# Side-chain replacements in a nanobody against GroES

Target, bacterial co-chaperonin GroES: MSKRTFKPLSNRVIVKPKEEEKITASGIVLPGSSNEKPTLGEVVAVGPGKANDAGDVIKLSVNVGDVVLHSKYGGTEVEVDGETLVILSEDDVLAVQQS

Starting nanobody, numbered sequentially: EVQLVESGGGLVQPGGSLRLSCTTSTSIFSINRLGWYRQAPGKQRELVASINFRGLLDYADSMKGRFTISRDNARNTVFLEMNNLTTEDTAVYYCNAFINNDEGELEIYWGQGTQVTVSS

Predicted starting complex, target first:
Amino acid sequence: MSKRTFKPLSNRVIVKPKEEEKITASGIVLPGSSNEKPTLGEVVAVGPGKANDAGDVIKLSVNVGDVVLHSKYGGTEVEVDGETLVILSEDDVLAVQQS
Amino acid sequence: EVQLVESGGGLVQPGGSLRLSCTTSTSIFSINRLGWYRQAPGKQRELVASINFRGLLDYADSMKGRFTISRDNARNTVFLEMNNLTTEDTAVYYCNAFINNDEGELEIYWGQGTQVTVSS
Repeated sequence: MSKRTFKPLSNRVIVKPKEEEKITASGIVLPGSSNEKPTLGEVVAVGPGKANDAGDVIKLSVNVGDVVLHSKYGGTEVEVDGETLVILSEDDVLAVQQS
Repeated sequence: EVQLVESGGGLVQPGGSLRLSCTTSTSIFSINRLGWYRQAPGKQRELVASINFRGLLDYADSMKGRFTISRDNARNTVFLEMNNLTTEDTAVYYCNAFINNDEGELEIYWGQGTQVTVSS
């Protein structure tokens, strides 16, 4: 049994890429050519927020459990015991899937 | 500390079925995502199936249609139903859990695994 713990800093989020979208994106996208194509991921952790110029901490507008569209190269991939996660700035989150 | 205990592994013939169970030591309502992963000898651990607290499912493409994840919230248990098994499904199967704690931290827990062997 093992445990790993991560705390996203500032306005960062941790996203779990959706396995189906990562592997079987409808067959339209060529392998190895998806740099500019956004991907879907599930938010699994949300940071405390980022201070503005006035010193107010602005909390993020996404929540754990949201499915978000994000740029593939906007974040840092981390592999933890066979689990792939992506650490993003909120600015790299493009949309929240509503349905 | 959260404990995850897998059970239900064993030897099964090709074409057979198994049901794996993972019992959690905490309320399943406090767990954000539960998943099954597997690792065959000499291979990397890979996702099989997972389910989040809202019921959002994620399956590895090769397992679609043969494997089903489900949960029994009252018994704090997550299941993996495996059907039409082949020798390629031989692996150690691990349960994992994602938990967001009160400190804003993502905690990722793993069980010790249960062996599944598909052989004639």

All structures and effects on binding were computed, and none was tested experimentally.

## Asn32Asp

Judged against the starting design, the Asn32Asp variant's predicted hold on GroES was firmer. In CDR1, Asn32 had only grazed target Val64, whereas aspartate settled against it. Binder Arg33 also gained packing with target Glu42, so a closer local fit may have helped. This variant became the template.

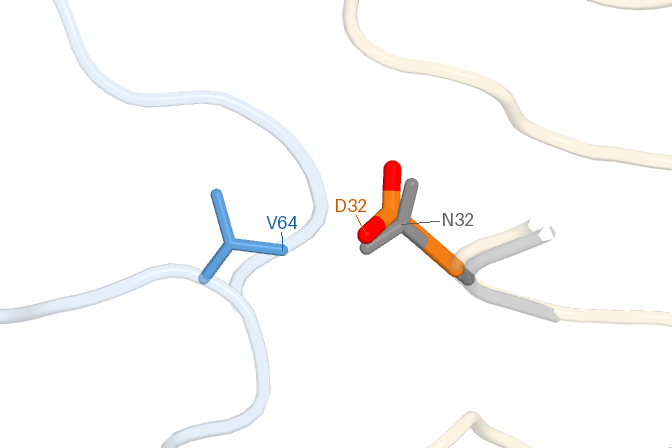
Asn32Asp beside target Val64, with the old side chain gray, the new one orange and the target blue. Each close-up shows one of several predicted models, with close polar atoms joined by dashes; the description keeps to bonds found in a majority of the models.

## Gly104Ser/Ile108Ala/Tyr109Trp

Gly104Ser/Ile108Ala/Tyr109Trp was predicted to make the binder far looser. In CDR3, Ile108 had joined target Arg4 through a backbone hydrogen bond and rested against Phe6, while binder Tyr109 met target Lys3. The variant could not be placed reliably, leaving the responsible replacement unknown.

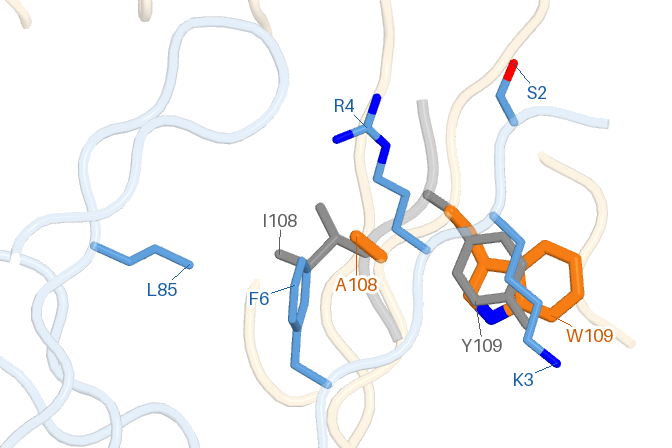
Ile108Ala and Tyr109Trp near target Lys3, Arg4 and Phe6.

## Glu105Trp

Glu105Trp was unfavorable for modeled binding. The larger CDR3 side chain kept glutamate's contacts with target Thr5 and Lys7 and added Phe6, but binder Glu103 lost its backbone hydrogen bond to target Lys7. On this template, the extra packing apparently did not repay the disturbance.

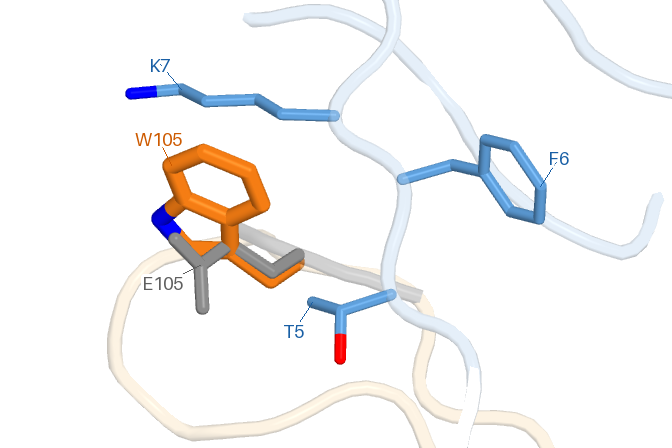
Glu105Trp beside target Thr5, Phe6 and Lys7.

## Leu57Asp/Phe98Trp/Ile108Tyr

Checked in silico, Leu57Asp/Phe98Trp/Ile108Tyr looked like a large downgrade. In CDR3, Trp98 retained target Val44, Glu83 and Leu85 and added Lys16, while Tyr108 traded packing against target Phe6 for Arg4 and Val80. Asp57 in CDR2 made no lasting contact. The bulkier rings may have fitted poorly, but this step isolated neither.

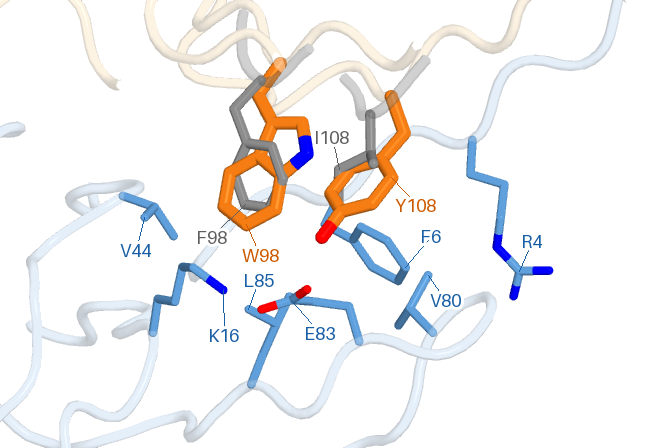
Ile108Tyr and Phe98Trp among target Arg4, Phe6, Lys16, Val44 and Val80.

## Ile28Leu

Upon Ile28Leu, the complex was predicted to form about as readily. Neither side chain at this CDR1 position steadily engaged GroES, which probably explained the indifference. A salt bridge appeared between binder Lys64 and target Glu20, but the template was retained.

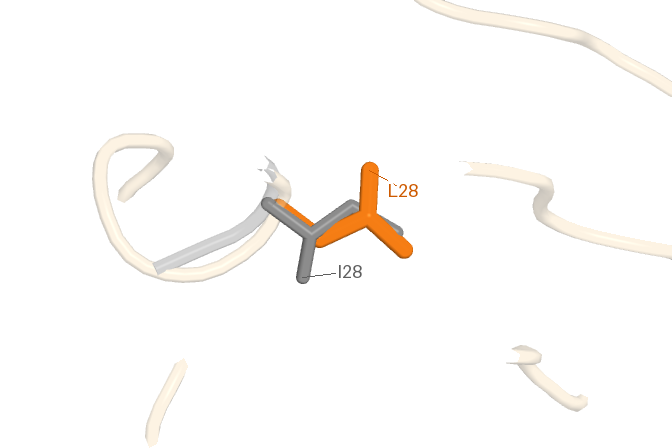
Ile28Leu, with no target residue near enough to draw.

## Arg33Ile

The Arg33Ile variant's computed hold was looser than the template's. Arg33 in CDR1 had formed a salt bridge with target Glu42 while lying against the like-charged Lys16. Isoleucine kept only packing with Glu42. Binder Asp58 also lost its salt bridge to target Lys16, and binder Trp110 its backbone bond to target Ser2. These losses seemed to go uncompensated here.

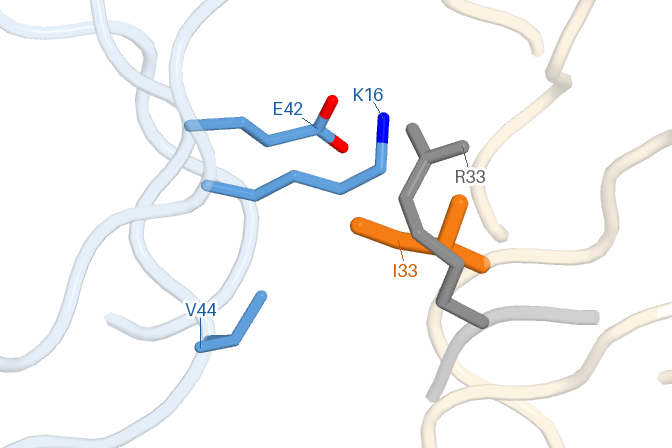
Arg33Ile near target Lys16, Glu42 and Val44.

## Phe53Trp/Gly104Glu/Leu106Gly

Modeling indicated that Phe53Trp/Gly104Glu/Leu106Gly made a much looser binder. Phe53 in CDR2 had covered target Val64 and Gly65. Leu106 in CDR3 had lain against target Val44 and Ala45, its backbone bonded to Phe6. Glycine would remove that nonpolar anchor, but with simultaneous replacements and no dependable model of the complex, the cause stayed uncertain.

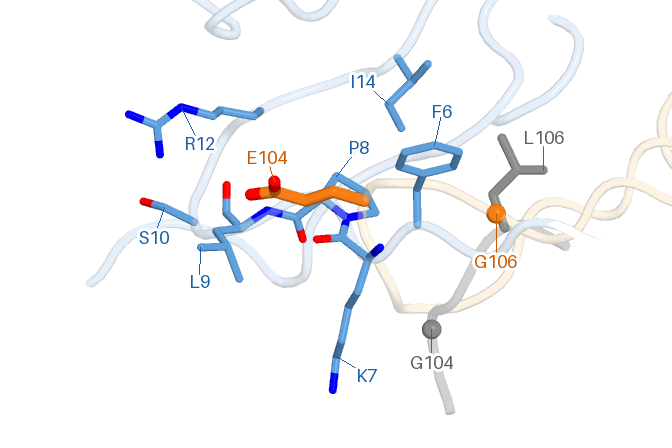
Leu106Gly and Gly104Glu, overlaid on the earlier design's pose, near target Phe6, Lys7, Pro8 and Ile14.

## Phe98Asp

Phe98Asp was strongly unfavorable for predicted binding. The CDR3 ring had contacted target Val44, Glu83 and Leu85. Aspartate gave up that packing and put a negative charge near Glu83. Losing the nonpolar cover with nothing to replace it was a plausible cause.

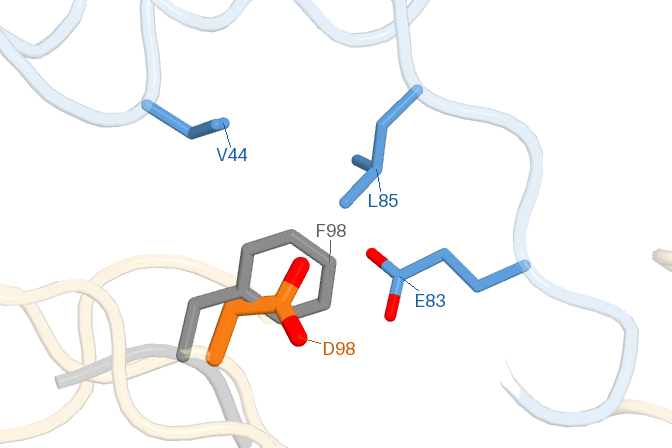
Phe98Asp facing target Val44, Glu83 and Leu85.

## Arg54Lys

In silico, Arg54Lys looked like a wash and was not kept. Both CDR2 side chains touched target Gly65 and formed a salt bridge with Asp66, suggesting that either positive group served.

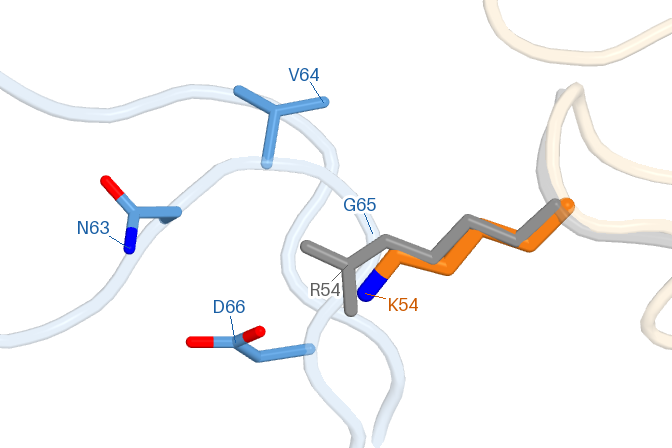
Arg54Lys beside target Gly65 and Asp66.

## Asn52Ser/Glu105Asp

Upon Asn52Ser/Glu105Asp, the complex was expected to form far less readily. In CDR2, the shorter Ser52 lost asparagine's hydrogen bond to target Glu42, and neighboring binder Phe53 came away from target Val64 and Gly65. Asp105 in CDR3 kept its packing and gained a salt bridge to target Lys7. The contacts cast suspicion on Ser52, although it was never tried alone.

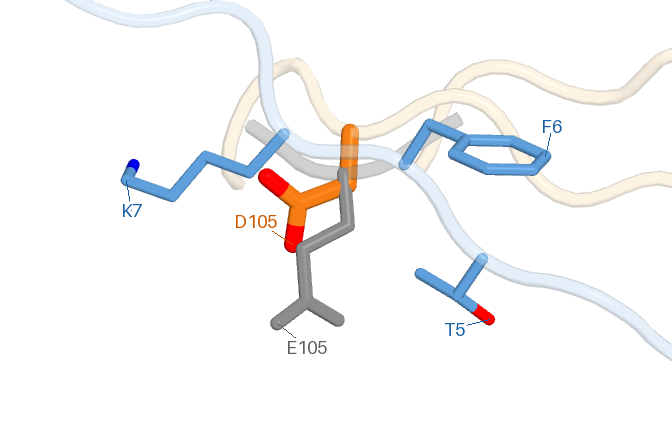
Glu105Asp alongside target Thr5, Phe6 and Lys7.

## Ser50Tyr/Leu57Gln/Leu106Phe

Against the template, Ser50Tyr/Leu57Gln/Leu106Phe had a much weaker predicted grip. In CDR2, Tyr50 gained a hydrogen bond to target Glu42, while Gln57 had no stable partner. Phe106 in CDR3 added packing with target Phe6 and Ile14. Binder Arg33, however, lost its packing against target Lys16 and Glu42, perhaps crowded out by the tyrosine.

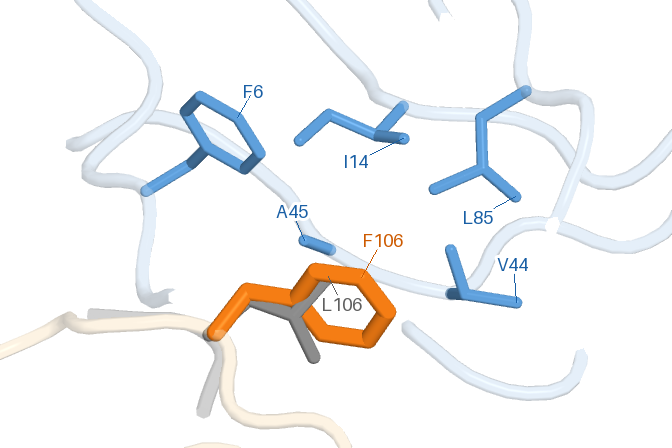
Leu106Phe among target Phe6, Ile14, Val44 and Ala45.

## Phe29Leu/Glu105Trp

Phe29Leu/Glu105Trp was predicted to loosen binding. Position 29 in CDR1 had no persistent contact before or after. Trp105 again reached target Phe6, and binder Glu103 again lost its bond to target Lys7, mirroring Glu105Trp alone.

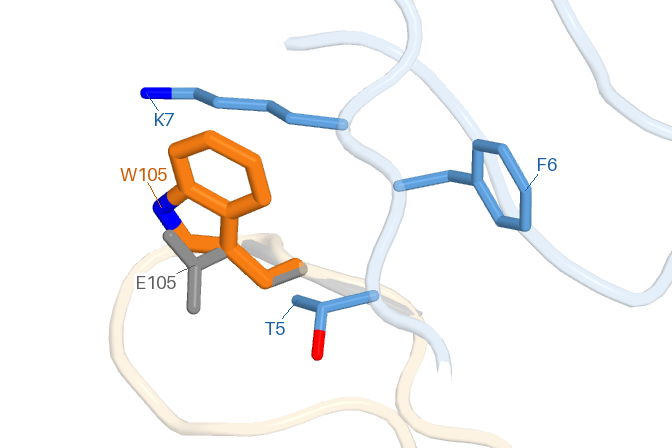
Glu105Trp next to target Thr5, Phe6 and Lys7.

## Phe53Tyr

Phe53Tyr was neutral for computed binding, and the template stood. The CDR2 tyrosine stayed against target Val64 and hydrogen-bonded to its backbone but left Gly65, possibly an even trade.

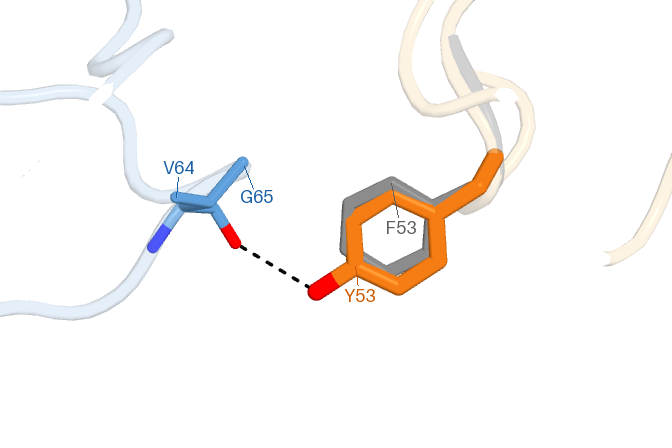
Phe53Tyr beside target Val64 and Gly65.

## Arg33Ile/Phe98Asp

Checked in silico, Arg33Ile/Phe98Asp looked like an upgrade and became the template, although each replacement had hurt alone. Ile33 gave up arginine's salt bridge but lay against target Lys16, Glu42 and now Val44, which binder Phe98 had vacated. Asp98 still sat near the like-charged target Glu83, and binder Ile108 gained target Val80.

Isoleucine had not engaged Val44 while Phe98 was present. The smaller aspartate may therefore have let it take over the nonpolar contact, with each replacement making up for the other.

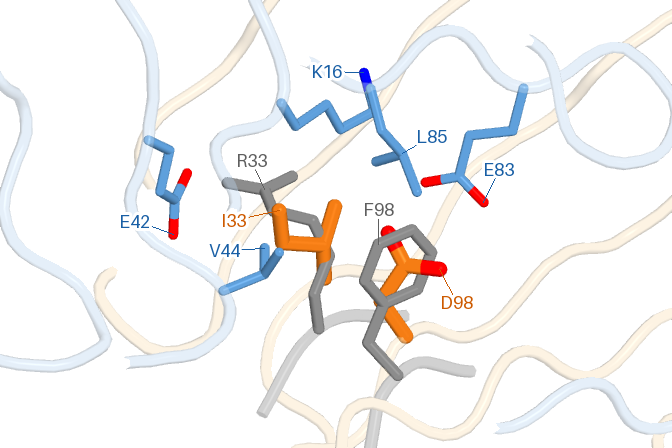
Arg33Ile and Phe98Asp with target Lys16, Glu42, Val44, Glu83 and Leu85.

## Leu56Val

With Leu56Val, the modeled complex formed about as readily, and the replacement was dropped. Leucine in CDR2 had only brushed target Lys18 and Val67, and valine brushed Lys18, so little seemed at stake.

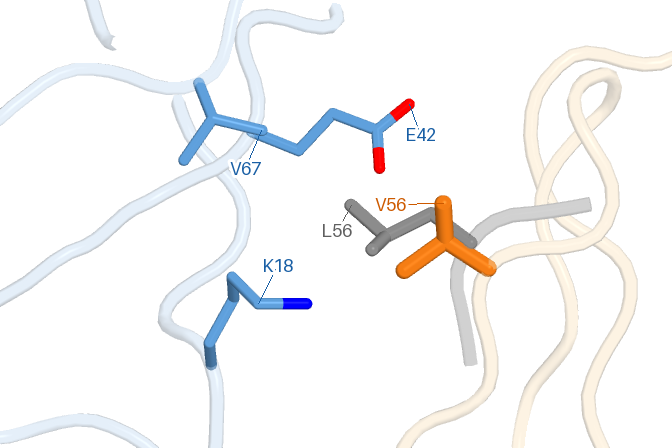
Leu56Val near target Lys18, Glu42 and Val67.

## Phe53Ser/Glu103Lys/Glu105Trp

The Phe53Ser/Glu103Lys/Glu105Trp variant's predicted hold was firmer, and it became the template. Ser53 lost the ring's contact with target Gly65, Lys103 in CDR3 lost the backbone bond to target Lys7, and Trp105 kept target Thr5 and Lys7.

The gains lay elsewhere: binder Tyr37 hydrogen-bonded to target Lys16, binder Glu107 met target Thr5, and binder Trp110 formed a backbone bond with target Ser2. Trp105 had been unfavorable earlier, and the contacts did not clearly explain why this combination fared differently.

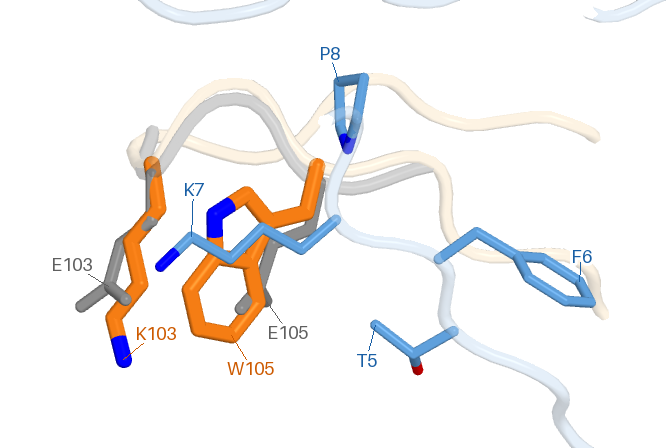
Glu105Trp and Glu103Lys along target Thr5, Phe6, Lys7 and Pro8.

## Asn96Glu/Gly104Trp/Tyr109Ser

Asn96Glu/Gly104Trp/Tyr109Ser was computed to give a far looser binder. In CDR3, Asn96 had hydrogen-bonded to target Glu83, Gly104 had skimmed target Pro8, Ala45 and Val46, and Tyr109 had leaned on target Lys3. No trustworthy placement emerged, so charge repulsion, crowding and lost packing remained only possibilities.

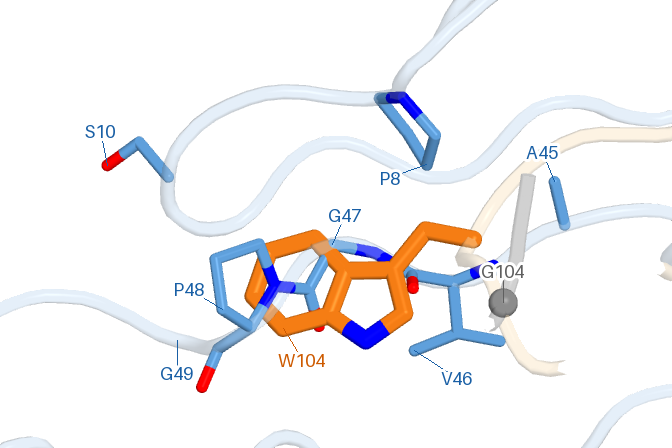
Gly104Trp, overlaid on the earlier design's pose, near target Pro8, Ala45 and Val46.

## The resulting design

The best design carried Asn32Asp/Arg33Ile/Phe53Ser/Phe98Asp/Glu103Lys/Glu105Trp. Its interface was modeled confidently, and its predicted binding was far better than at the start.

Final sequence: EVQLVESGGGLVQPGGSLRLSCTTSTSIFSIDILGWYRQAPGKQRELVASINSRGLLDYADSMKGRFTISRDNARNTVFLEMNNLTTEDTAVYYCNADINNDKGWLEIYWGQGTQVTVSS

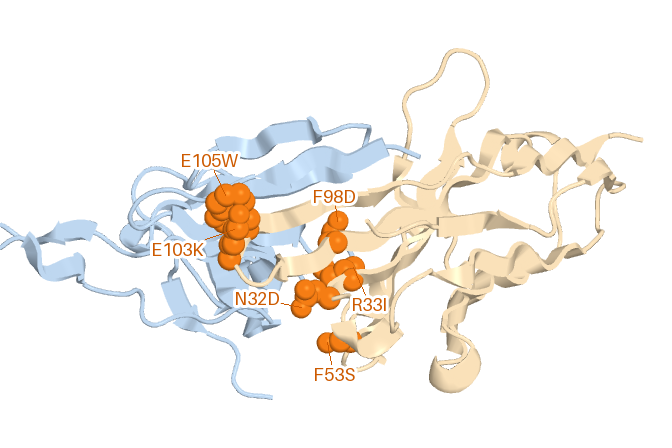
The final complex, with GroES pale blue, the binder pale orange and side chains changed from the start as orange spheres.

## What GroES wanted from a binder

The predictions favored backbone pairing of binder Leu106, Ile108 and Trp110 with target Phe6, Arg4 and Ser2. The best design kept aliphatic side chains at 106 and 108, Glu107 and Tyr109 against target Lys3, and the neutral hydrogen-bonding groups of Asn52 and Asn96 facing target Glu42 and Glu83.

They also favored aspartate at binder position 32 and nonpolar cover for target Val44, from Phe98 or, better, from Ile33 paired with Asp98. Binder positions 28, 53, 54 and 56 tolerated conservative replacements, while Trp105 was favored only alongside Ser53 and Lys103 on the later template.

The changes to avoid were Arg33Ile or Phe98Asp alone, and combinations altering binder Asn52, Gly104, Leu106, Ile108 or Tyr109, although none of those positions was varied in isolation. Larger rings often added contacts without improving predicted binding.